A helical surface that mixes exposed leucines and valine with charged glutamates and arginine poses an awkward chemical problem. A binder has to cover greasy side chains while compensating their polar neighbors for any water it displaces. The site considered here is such a surface, on an Hpt domain-containing protein from Planctomycetota, and the binder is a 122-residue nanobody. All structures and effects on binding are a prediction model's estimates, presumably reasonable but never measured.

Target sequence: MEKENFNINEALSRLDGDAGLLRELAGLFLENYPAQLEGIQSAVAQNDSKALENAAHNIKGSAGVICAKPVFEVAQRLEIMGKENNLTSVKEIYATLEKELGRLRSKLEAIIVENPL

Starting nanobody: QVQLVESGGGVVQAGGSLRLSCAASGSIFGFNIMAWYRQAPGNVRRLVAAISSGGRYTNYEDSVRGRFTISRDNAENTVSLQMNSLKPEDTAIYYCNVRYVLGGRIRRADSWGQGTQVTVSS

Folding the sequences together gives this model.
């Protein structure tokens, strides 16, 4: 996907070309993001804006490390919504996050299996 | 920051086994990678094996795949390396390290530990 290929190359560049580390960070992300997403979903379901801020902050950080900008930006929106205690449209933003994570998962799985970097 | 203490090294005959252990203390955050490295005399430190914080994703250098097994105990903040079918070329000082994500950045232990010597005789 052209929009997201640059993020993977940027991540590799930020890691001084260390493809092994990028693969390990990809695995770490894949391992942890389902629980992070479940935390966001729970915060949304309970209208708990502080829990939302904290959960969104965590996945935003994880996405930033691997330069996954679409996920980072959506997580940042959720974090701000939690921080401002304004959950208007939060379900729609959550659905966007799920979608972007699905796209990211496919790319990261390819990195791990093929070691293409 | 994080302090790392390696143990379990020793002298063993080729074909033998050793189990290395690494205790990590200090502030360790949930998103981390624990890894073993080794350094033979005159060579650079090279990755041997790595394991993700939940244990699901592991990586091994080709020369140890099938012989070495990395594992971790998150309750004790330890990582272990089971080394089977040891060869003279496995002789090295073995170090552990941890990388973790804090505030959107990758962090490492402040310094390497002393390591633990593994010597495999013919």
């Amino acid at each position: 996907m052209e929009k997201e290929n640059f993020n993977i190359n940027e991540a590799l560049s930020r890691l001084d070309g260390d493809a092994g580390l990028l693969r390990e960070l990809a695995g770490l992300f894949l391992e942890n993001y389902p629980a992070q997403l479940e935390g966001i979903q729970s915060a949304v379901a309970q209208n708990d804006s502080k829990a939302l801020e904290n959960a969104a902050h965590n996945i935003k950080g994880s996405a930033g490390v691997i330069c996954a900008k679409p996920v980072f930006e959506v997580a940042q929106r959720l974090e701000i919504m939690g921080k401002e205690n304004n959950l208007t449209s939060v379900k729609e933003i959550y659905a966007t996050l799920e979608k972007e994570l699905g796209r990211l998962r496919s790319k990261l799985e390819a990195i791990i299996v093929e070691n293409p970097l | 920051q994080v302090q790392l203490v390696e143990s379990g090294g020793g002298v063993v005959q080729a074909g033998g086994s050793l189990r290395l252990s690494c205790a990590a203390s200090g502030s360790i955050f949930g998103f981390n990678i624990m890894a073993w490295y080794r350094q033979a005399p005159g060579n650079v430190r090279r990755l041997v094996a790595a394991i993700s914080s939940g244990g699901r994703y592991t990586n091994y250098e080709d020369s140890v795949r099938g012989r070495f097994t990395i594992s971790r105990d998150n309750a004790e903040n330890t990582v272990s390396l089971q080394m089977n079918s040891l060869k003279p070329e496995d002789t090295a000082i073995y170090y552990c390290n941890v990388r973790y994500v804090l505030g959107g950045r990758i962090r490492r232990a402040d310094s390497w530990g002393q390591g633990t010597q593994v010597t495999v005789s013919s």

Residues are numbered sequentially along each chain, with no antibody numbering scheme. Every swap is in the binder, and each candidate is built from and compared with the parent sequence, the best design so far.

At the start, the binder's CDR1 loop lies against target Leu28, while CDR2 hydrogen-bonds to target Glu31, largely through its backbone. CDR3 covers target Leu21, Leu25 and Val65 and forms a salt bridge with target Glu24.

## Candidate 1: positions 32 and 53

Following swaps to leucine in place of Asn32 in CDR1 and methionine in place of Ser53 in CDR2, the nanobody is predicted to bind more weakly. In the parent sequence, binder Asn32 only grazes target Leu28, but Ser53 hydrogen-bonds to target Asn32 and, through its backbone, to target Glu31. The candidate cannot be placed reliably, so its contacts are unknown. Losing the small polar serine may matter, though neither swap is tested alone.

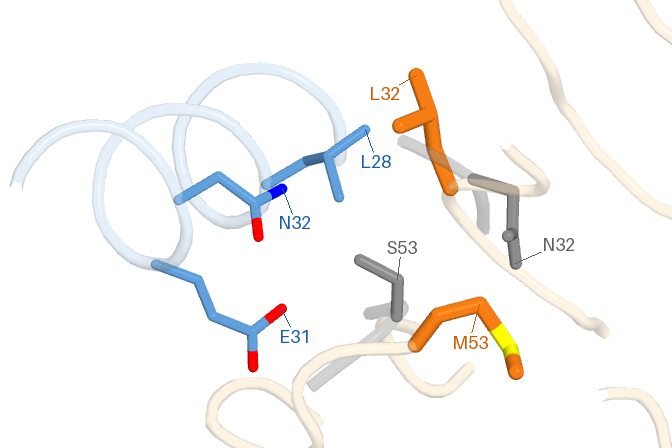
Methionine in place of Ser53 and leucine in place of Asn32, laid onto the parent's pose near target Leu28, Glu31 and Asn32, with old side chains gray, new ones orange and target residues blue. Dashes in these pictures mark polar contacts in a single prediction; the discussion ignores those that don't recur across predictions.

## Candidate 2: position 58

With isoleucine in place of Thr58 in CDR2, predicted binding is reduced. The threonine has no consistent contact with the target, and the candidate's binding geometry is uncertain, so contacts do not explain the loss.

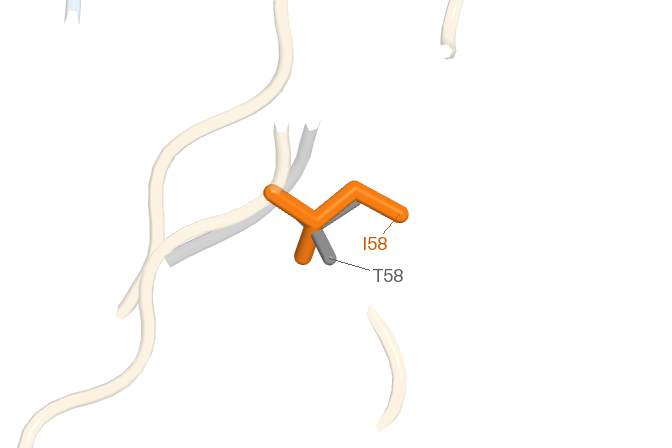
Isoleucine in place of Thr58, laid onto the parent's pose, with no target residue close enough to draw.

## Candidate 3: positions 33, 59 and 104

Tyrosine in place of Ile33 (CDR1), phenylalanine in place of Asn59 (CDR2) and alanine in place of Gly104 (CDR3) make computed binding weaker. Beforehand, Ile33 rests against target Glu24 and Leu28, Asn59 hydrogen-bonds to target Arg23, and Gly104 skims target Gly61 and Val65. No dependable complex emerges afterward. The rings may crowd the interface, and phenylalanine's side chain cannot replace asparagine's hydrogen bonding.

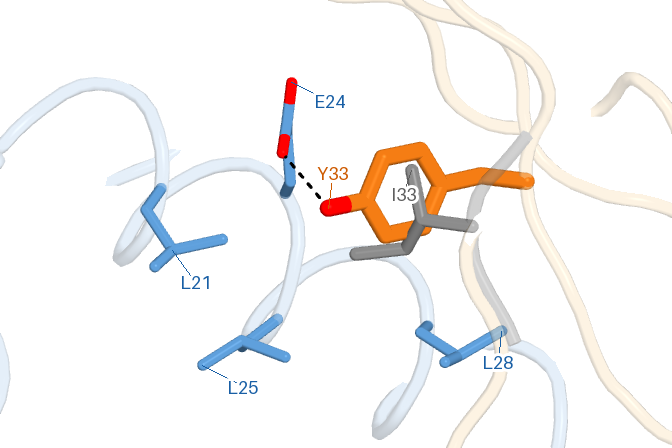
Tyrosine in place of Ile33, with target Leu21, Glu24, Leu25 and Leu28.

## Candidate 4: positions 52, 54 and 56

Relative to the parent sequence, asparagine in place of Ser52 and tyrosines in place of Gly54 and Arg56 seem to disfavor complex formation in the model. Each of these original CDR2 residues hydrogen-bonds to target Glu31, the latter two through the backbone. The candidate finds no convincing placement, perhaps because the new side chains distort the turn that holds this glutamate.

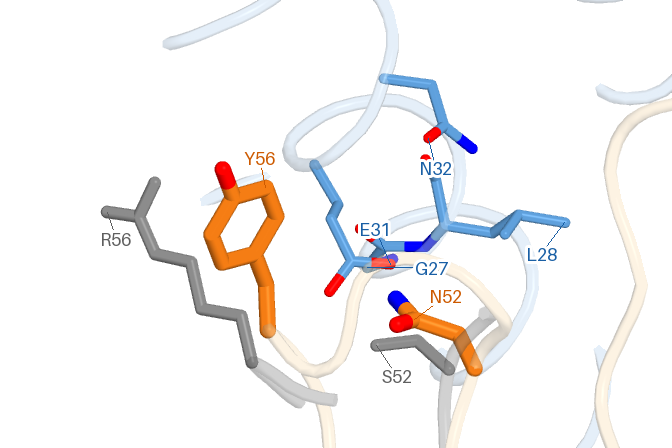
Asparagine in place of Ser52 and tyrosine in place of Arg56, laid onto the parent's pose near target Gly27, Leu28, Glu31 and Asn32.

## Candidate 5: position 105

The predicted effect of glutamine in place of Arg105 is roughly neutral. Either residue merely brushes target Val65, suggesting that charge at this CDR3 position contributes little. The starting design remains the parent sequence.

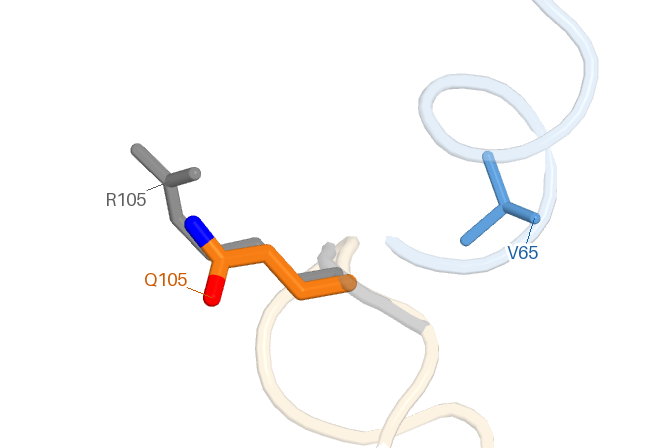
Glutamine in place of Arg105, with target Val65.

## Candidate 6: positions 99, 100 and 101

Following CDR3 swaps to leucine in place of Arg99, tryptophan in place of Tyr100 and isoleucine in place of Val101, the nanobody is expected to bind more strongly. Position 99 gives up its salt bridge with target Glu24 and its contact with target Leu21, settling against target Leu25 instead. Ile101 keeps valine's contact with target Val65 and adds target Leu28. Trp100 just reaches that same leucine, whereas the tyrosine had no stable contact.

Elsewhere, binder Phe31 gains contact with target Glu31 and Ala35. Ser53 adds a hydrogen bond to that glutamate, while Gly55 and Arg56 lose theirs. A better match to the nonpolar patch plausibly outweighs the losses, though no single swap can take the credit. All three are carried forward.

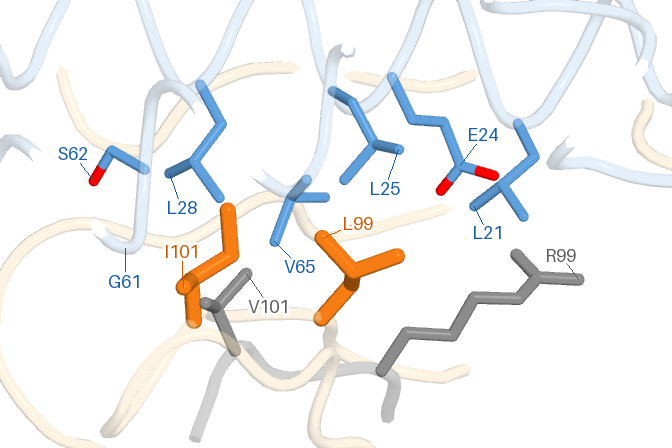
Isoleucine in place of Val101 and leucine in place of Arg99, with target residues including Leu21, Glu24, Leu25, Leu28 and Val65.

## Candidate 7: positions 31 and 54

With proline in place of Phe31 in CDR1 and arginine in place of Gly54 in CDR2, modelled binding is enhanced. The phenylalanine lies against target Glu31, Asn32 and Ala35, whereas the compact proline meets target Leu28 and Asn32. Arg54 retains the backbone hydrogen bond to target Glu31 and adds packing there, and binder Gly55 and Arg56 regain their backbone bonds to it.

Removing the ring may let CDR2 close around the glutamate, and a nearby positive charge may also help. Both swaps enter the parent sequence.

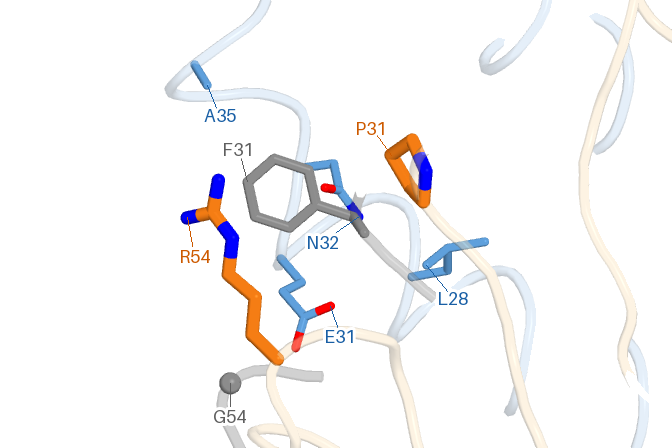
Proline in place of Phe31 and arginine in place of Gly54, with target Leu28, Glu31, Asn32 and Ala35.

## Candidate 8: position 33

Leucine in place of Ile33 makes predicted binding weaker. Both isomers sit against target Glu24 and Leu28, so the contacts offer no explanation. Leucine branches farther from the backbone, which might put its bulk where space is limited.

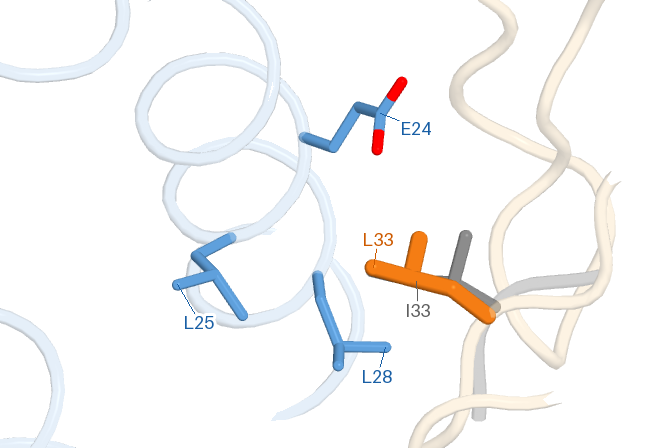
Leucine in place of Ile33, with target Glu24, Leu25 and Leu28.

## Candidate 9: position 32

Relative to the parent sequence, histidine in place of binder Asn32 is predicted to disfavor complex formation. Asparagine grazes target Leu28, and histidine adds only a faint contact with target Glu31, yet the whole binder shifts. Framework Tyr37 gains a hydrogen bond to target Glu24, and framework Leu47 meets target Gly20 and Glu24.

In exchange, Pro31 leaves target Leu28, Arg56 loses its packing against target Glu31, and Asn59 loses its hydrogen bond to target Arg23. New contacts alone are no guarantee of a better complex.

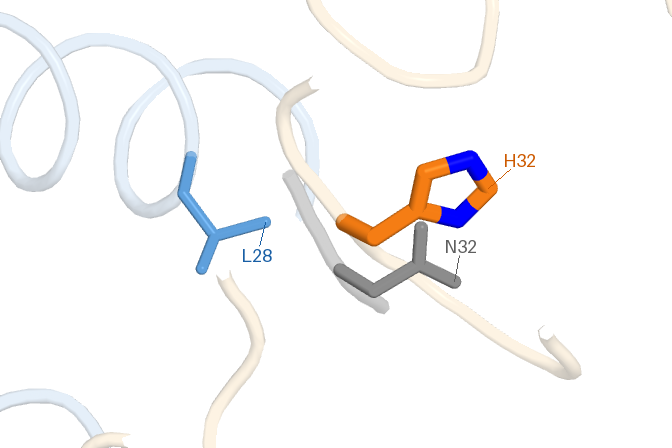
Histidine in place of binder Asn32, with target Leu28.

## Candidate 10: positions 59 and 106

The computed effect of tryptophan in place of Asn59 and leucine in place of Ile106 is strongly negative. In the parent sequence, Asn59 lies against target Arg23 and hydrogen-bonds to it, while Ile106 in CDR3 covers target Val65. The candidate has no trustworthy pose. Either a bulky ring at a polar contact or altered branching on the nonpolar patch could be responsible.

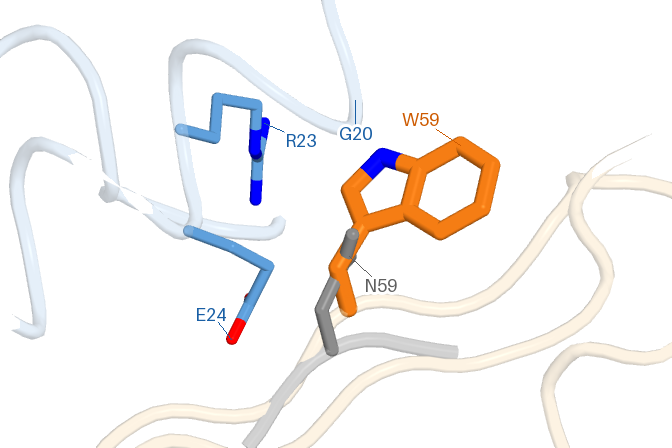
Tryptophan in place of Asn59, with target Gly20, Arg23 and Glu24.

## Candidate 11: positions 31 and 54

Following swaps to leucine in place of Pro31 and glycine in place of Arg54, the nanobody is predicted to bind far more weakly. These remove the proline against target Leu28 and Asn32 and the arginine side chain against target Glu31, and the new arrangement is unresolved. Both swaps give the backbone more freedom, so looser loops are one possible cause.

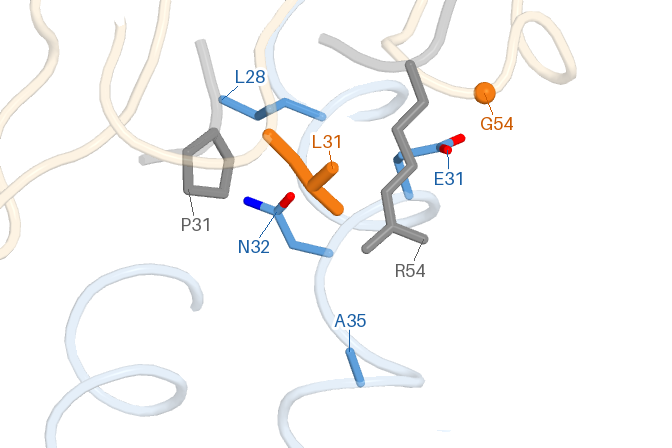
Leucine in place of Pro31 and glycine in place of Arg54, with target Leu28, Glu31, Asn32 and Ala35.

## Candidate 12: positions 32, 53 and 101

With aspartate in place of binder Asn32, valine in place of Ser53 and leucine in place of Ile101, expected binding is greatly reduced. The original residues respectively skim target Leu28, make a backbone hydrogen bond to target Glu31 and cover target Val65. Without a reliable new complex, the causes are conjectural: aspartate may repel the glutamate, valine may crowd the CDR2 turn, or leucine may fit less well.

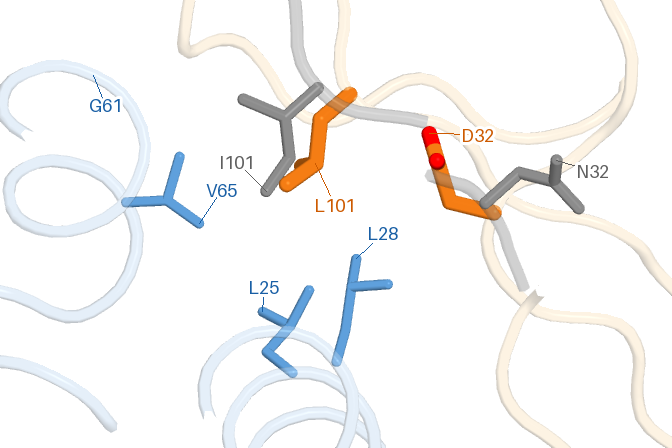
Leucine in place of Ile101 and aspartate in place of binder Asn32, with target Leu25, Leu28, Gly61 and Val65.

## Candidate 13: positions 55 and 108

Asparagine in place of Gly55 in CDR2 and tyrosine in place of Arg108 in CDR3 make modelled binding weaker. Position 55 trades its backbone hydrogen bond to target Glu31 for a glancing contact, although Arg54 gains a hydrogen bond to target Asn32. Position 108 stays at the fringe of target Leu21. Glycine's flexibility may suit the turn, but the lost positive charge could also matter.

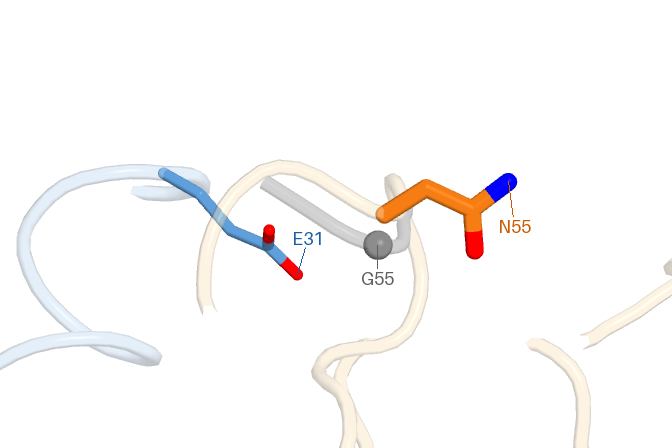
Asparagine in place of Gly55, with target Glu31.

## Candidate 14: positions 53 and 101

Relative to the parent sequence, leucine in place of Ser53 and phenylalanine in place of Ile101 strongly disfavor complex formation in the prediction. The serine's backbone bonds to target Glu31 and the isoleucine rests on target Val65, but their replacements cannot be located with confidence. Extra bulk at either place could hold the surfaces apart.

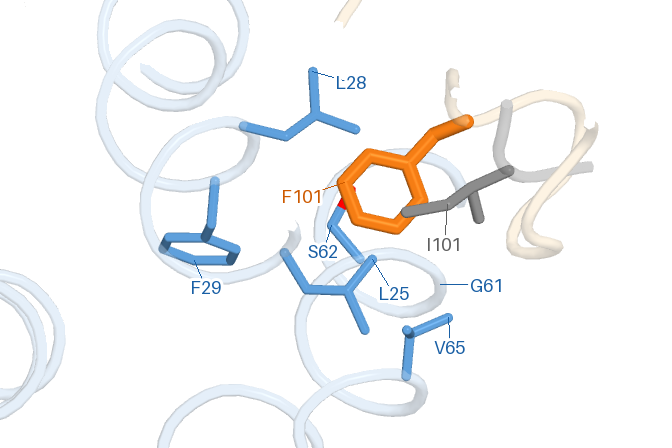
Phenylalanine in place of Ile101, with target Leu25, Leu28, Phe29, Gly61, Ser62 and Val65.

## Candidate 15: position 33

The predicted effect of alanine in place of Ile33 is positive. Where isoleucine presses against target Glu24 and Leu28, alanine hardly reaches them. Framework Tyr37 now meets target Glu24 and hydrogen-bonds to it, and framework Leu47 reaches target Gly20, although Pro31 loses contact with target Leu28.

A smaller side chain probably lets the framework approach the helix. That fits the poorer predictions for leucine here and for the combination containing tyrosine. Alanine joins the parent sequence.

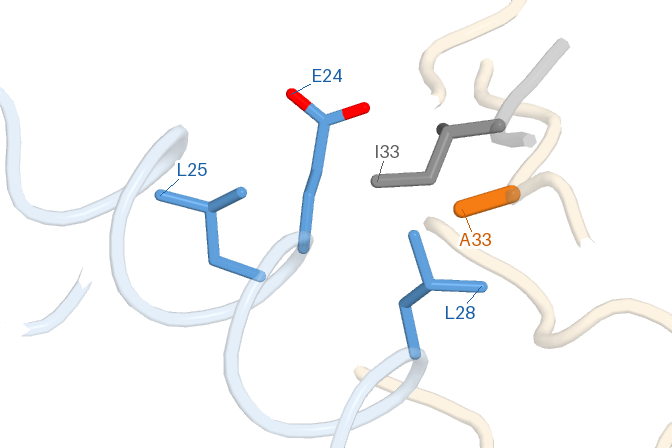
Alanine in place of Ile33, with target Glu24, Leu25 and Leu28.

## Candidate 16: positions 50 and 104

Following swaps to lysine in place of Ala50 in CDR2 and glutamine in place of Gly104, the nanobody is expected to bind much more weakly. Ala50 lightly touches target Glu24, and Gly104 skims target Gly61 and Val65. Lysine might look like a natural partner for the glutamate, but no credible complex forms. One or both positions may lack room for a long side chain.

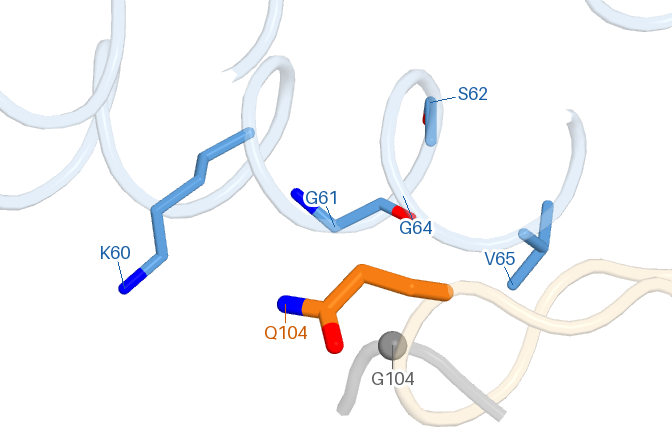
Glutamine in place of Gly104, laid onto the parent's pose near target Lys60, Gly61, Ser62, Gly64 and Val65.

## Candidate 17: position 35

With valine in place of binder Ala35 in CDR1, computed binding is sharply reduced. Alanine scarcely reaches target Glu24, whereas valine presses against it and Tyr37 loses its packing there. Binder Asn59 also loses contact with target Ile112, and binder Arg56 comes near the like-charged target Arg105, although binder Arg65 moves away from target Arg23. The added methyl groups seem to disturb the close fit around the glutamate.

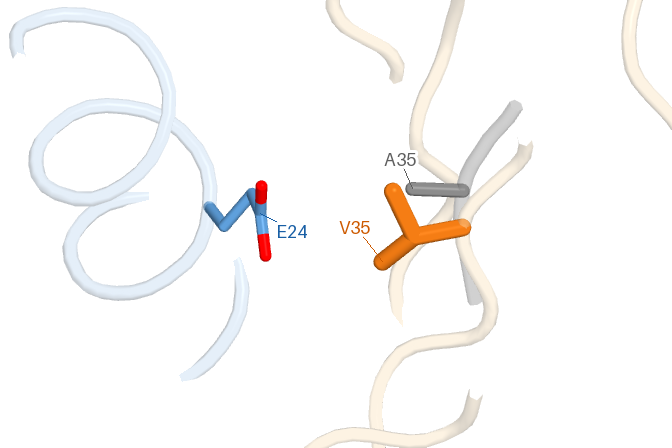
Valine in place of binder Ala35, with target Glu24.

## Candidate 18: positions 31, 56 and 100

Phenylalanine in place of Pro31, serine in place of Arg56 and tyrosine in place of Trp100 make predicted binding far weaker. In the parent sequence, Pro31 meets target Asn32, Arg56 lies along target Glu31 and bonds to it through the backbone, and Trp100 brushes target Leu28. The candidate's pose is too uncertain to interpret. The returning phenylalanine and the lost arginine may unsettle the hold on the glutamate, but the swaps cannot be separated.

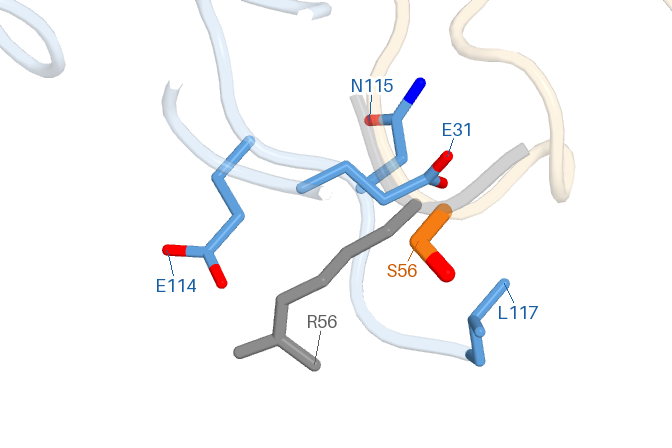
Serine in place of Arg56, laid onto the parent's pose near target Glu31, Glu114, Asn115 and Leu117.

## The resulting design

The best design overall is candidate 15: QVQLVESGGGVVQAGGSLRLSCAASGSIFGPNAMAWYRQAPGNVRRLVAAISSRGRYTNYEDSVRGRFTISRDNAENTVSLQMNSLKPEDTAIYYCNVLWILGGRIRRADSWGQGTQVTVSS

It carries proline in place of Phe31, alanine in place of Ile33, arginine in place of Gly54, leucine in place of Arg99, tryptophan in place of Tyr100 and isoleucine in place of Val101. Its predicted binding is far better than that of the starting nanobody, and its interface is modelled with moderate confidence.

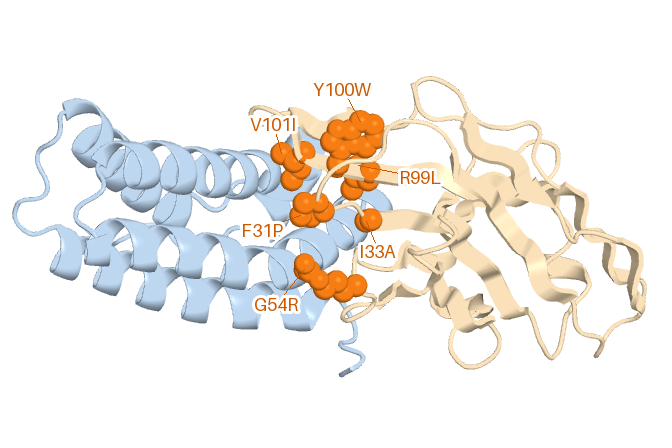
The whole final complex, with the target pale blue, the binder pale orange and side chains that differ from the start as orange spheres.

## What this target wants

Around target Glu31, the predictions favor a CDR2 turn, from Ser52 to Arg56, that supplies hydrogen bonds mostly through its backbone. The preferred version has small residues at 53 and 55, arginines at 54 and 56, and a compact Pro31 nearby against target Asn32. Alongside it, aromatic Tyr57 covers target Gly27, Leu30, Glu31 and Ile112, while Asn59 and the backbone of Tyr60 meet target Arg23.

Over target Leu21, Leu25 and Val65, they favor aliphatic CDR3 side chains: Leu99, Ile101 and Ile106. Target Glu24 finds polar partners in binder Tyr37, through a hydrogen bond, and Arg108, through a salt bridge, with Leu47 packed beside it. Alanines at binder positions 33 and 35 appear to leave room for this arrangement.

Single swaps argue against leucine or isoleucine at 33, valine at 35, histidine at 32 and isoleucine at 58. With less certainty, because they come only in combinations, the predictions also disfavor larger hydrophobic residues at 53, aromatic rings at 59, leucine or phenylalanine at 101, and added bulk at 50, 55 or 104.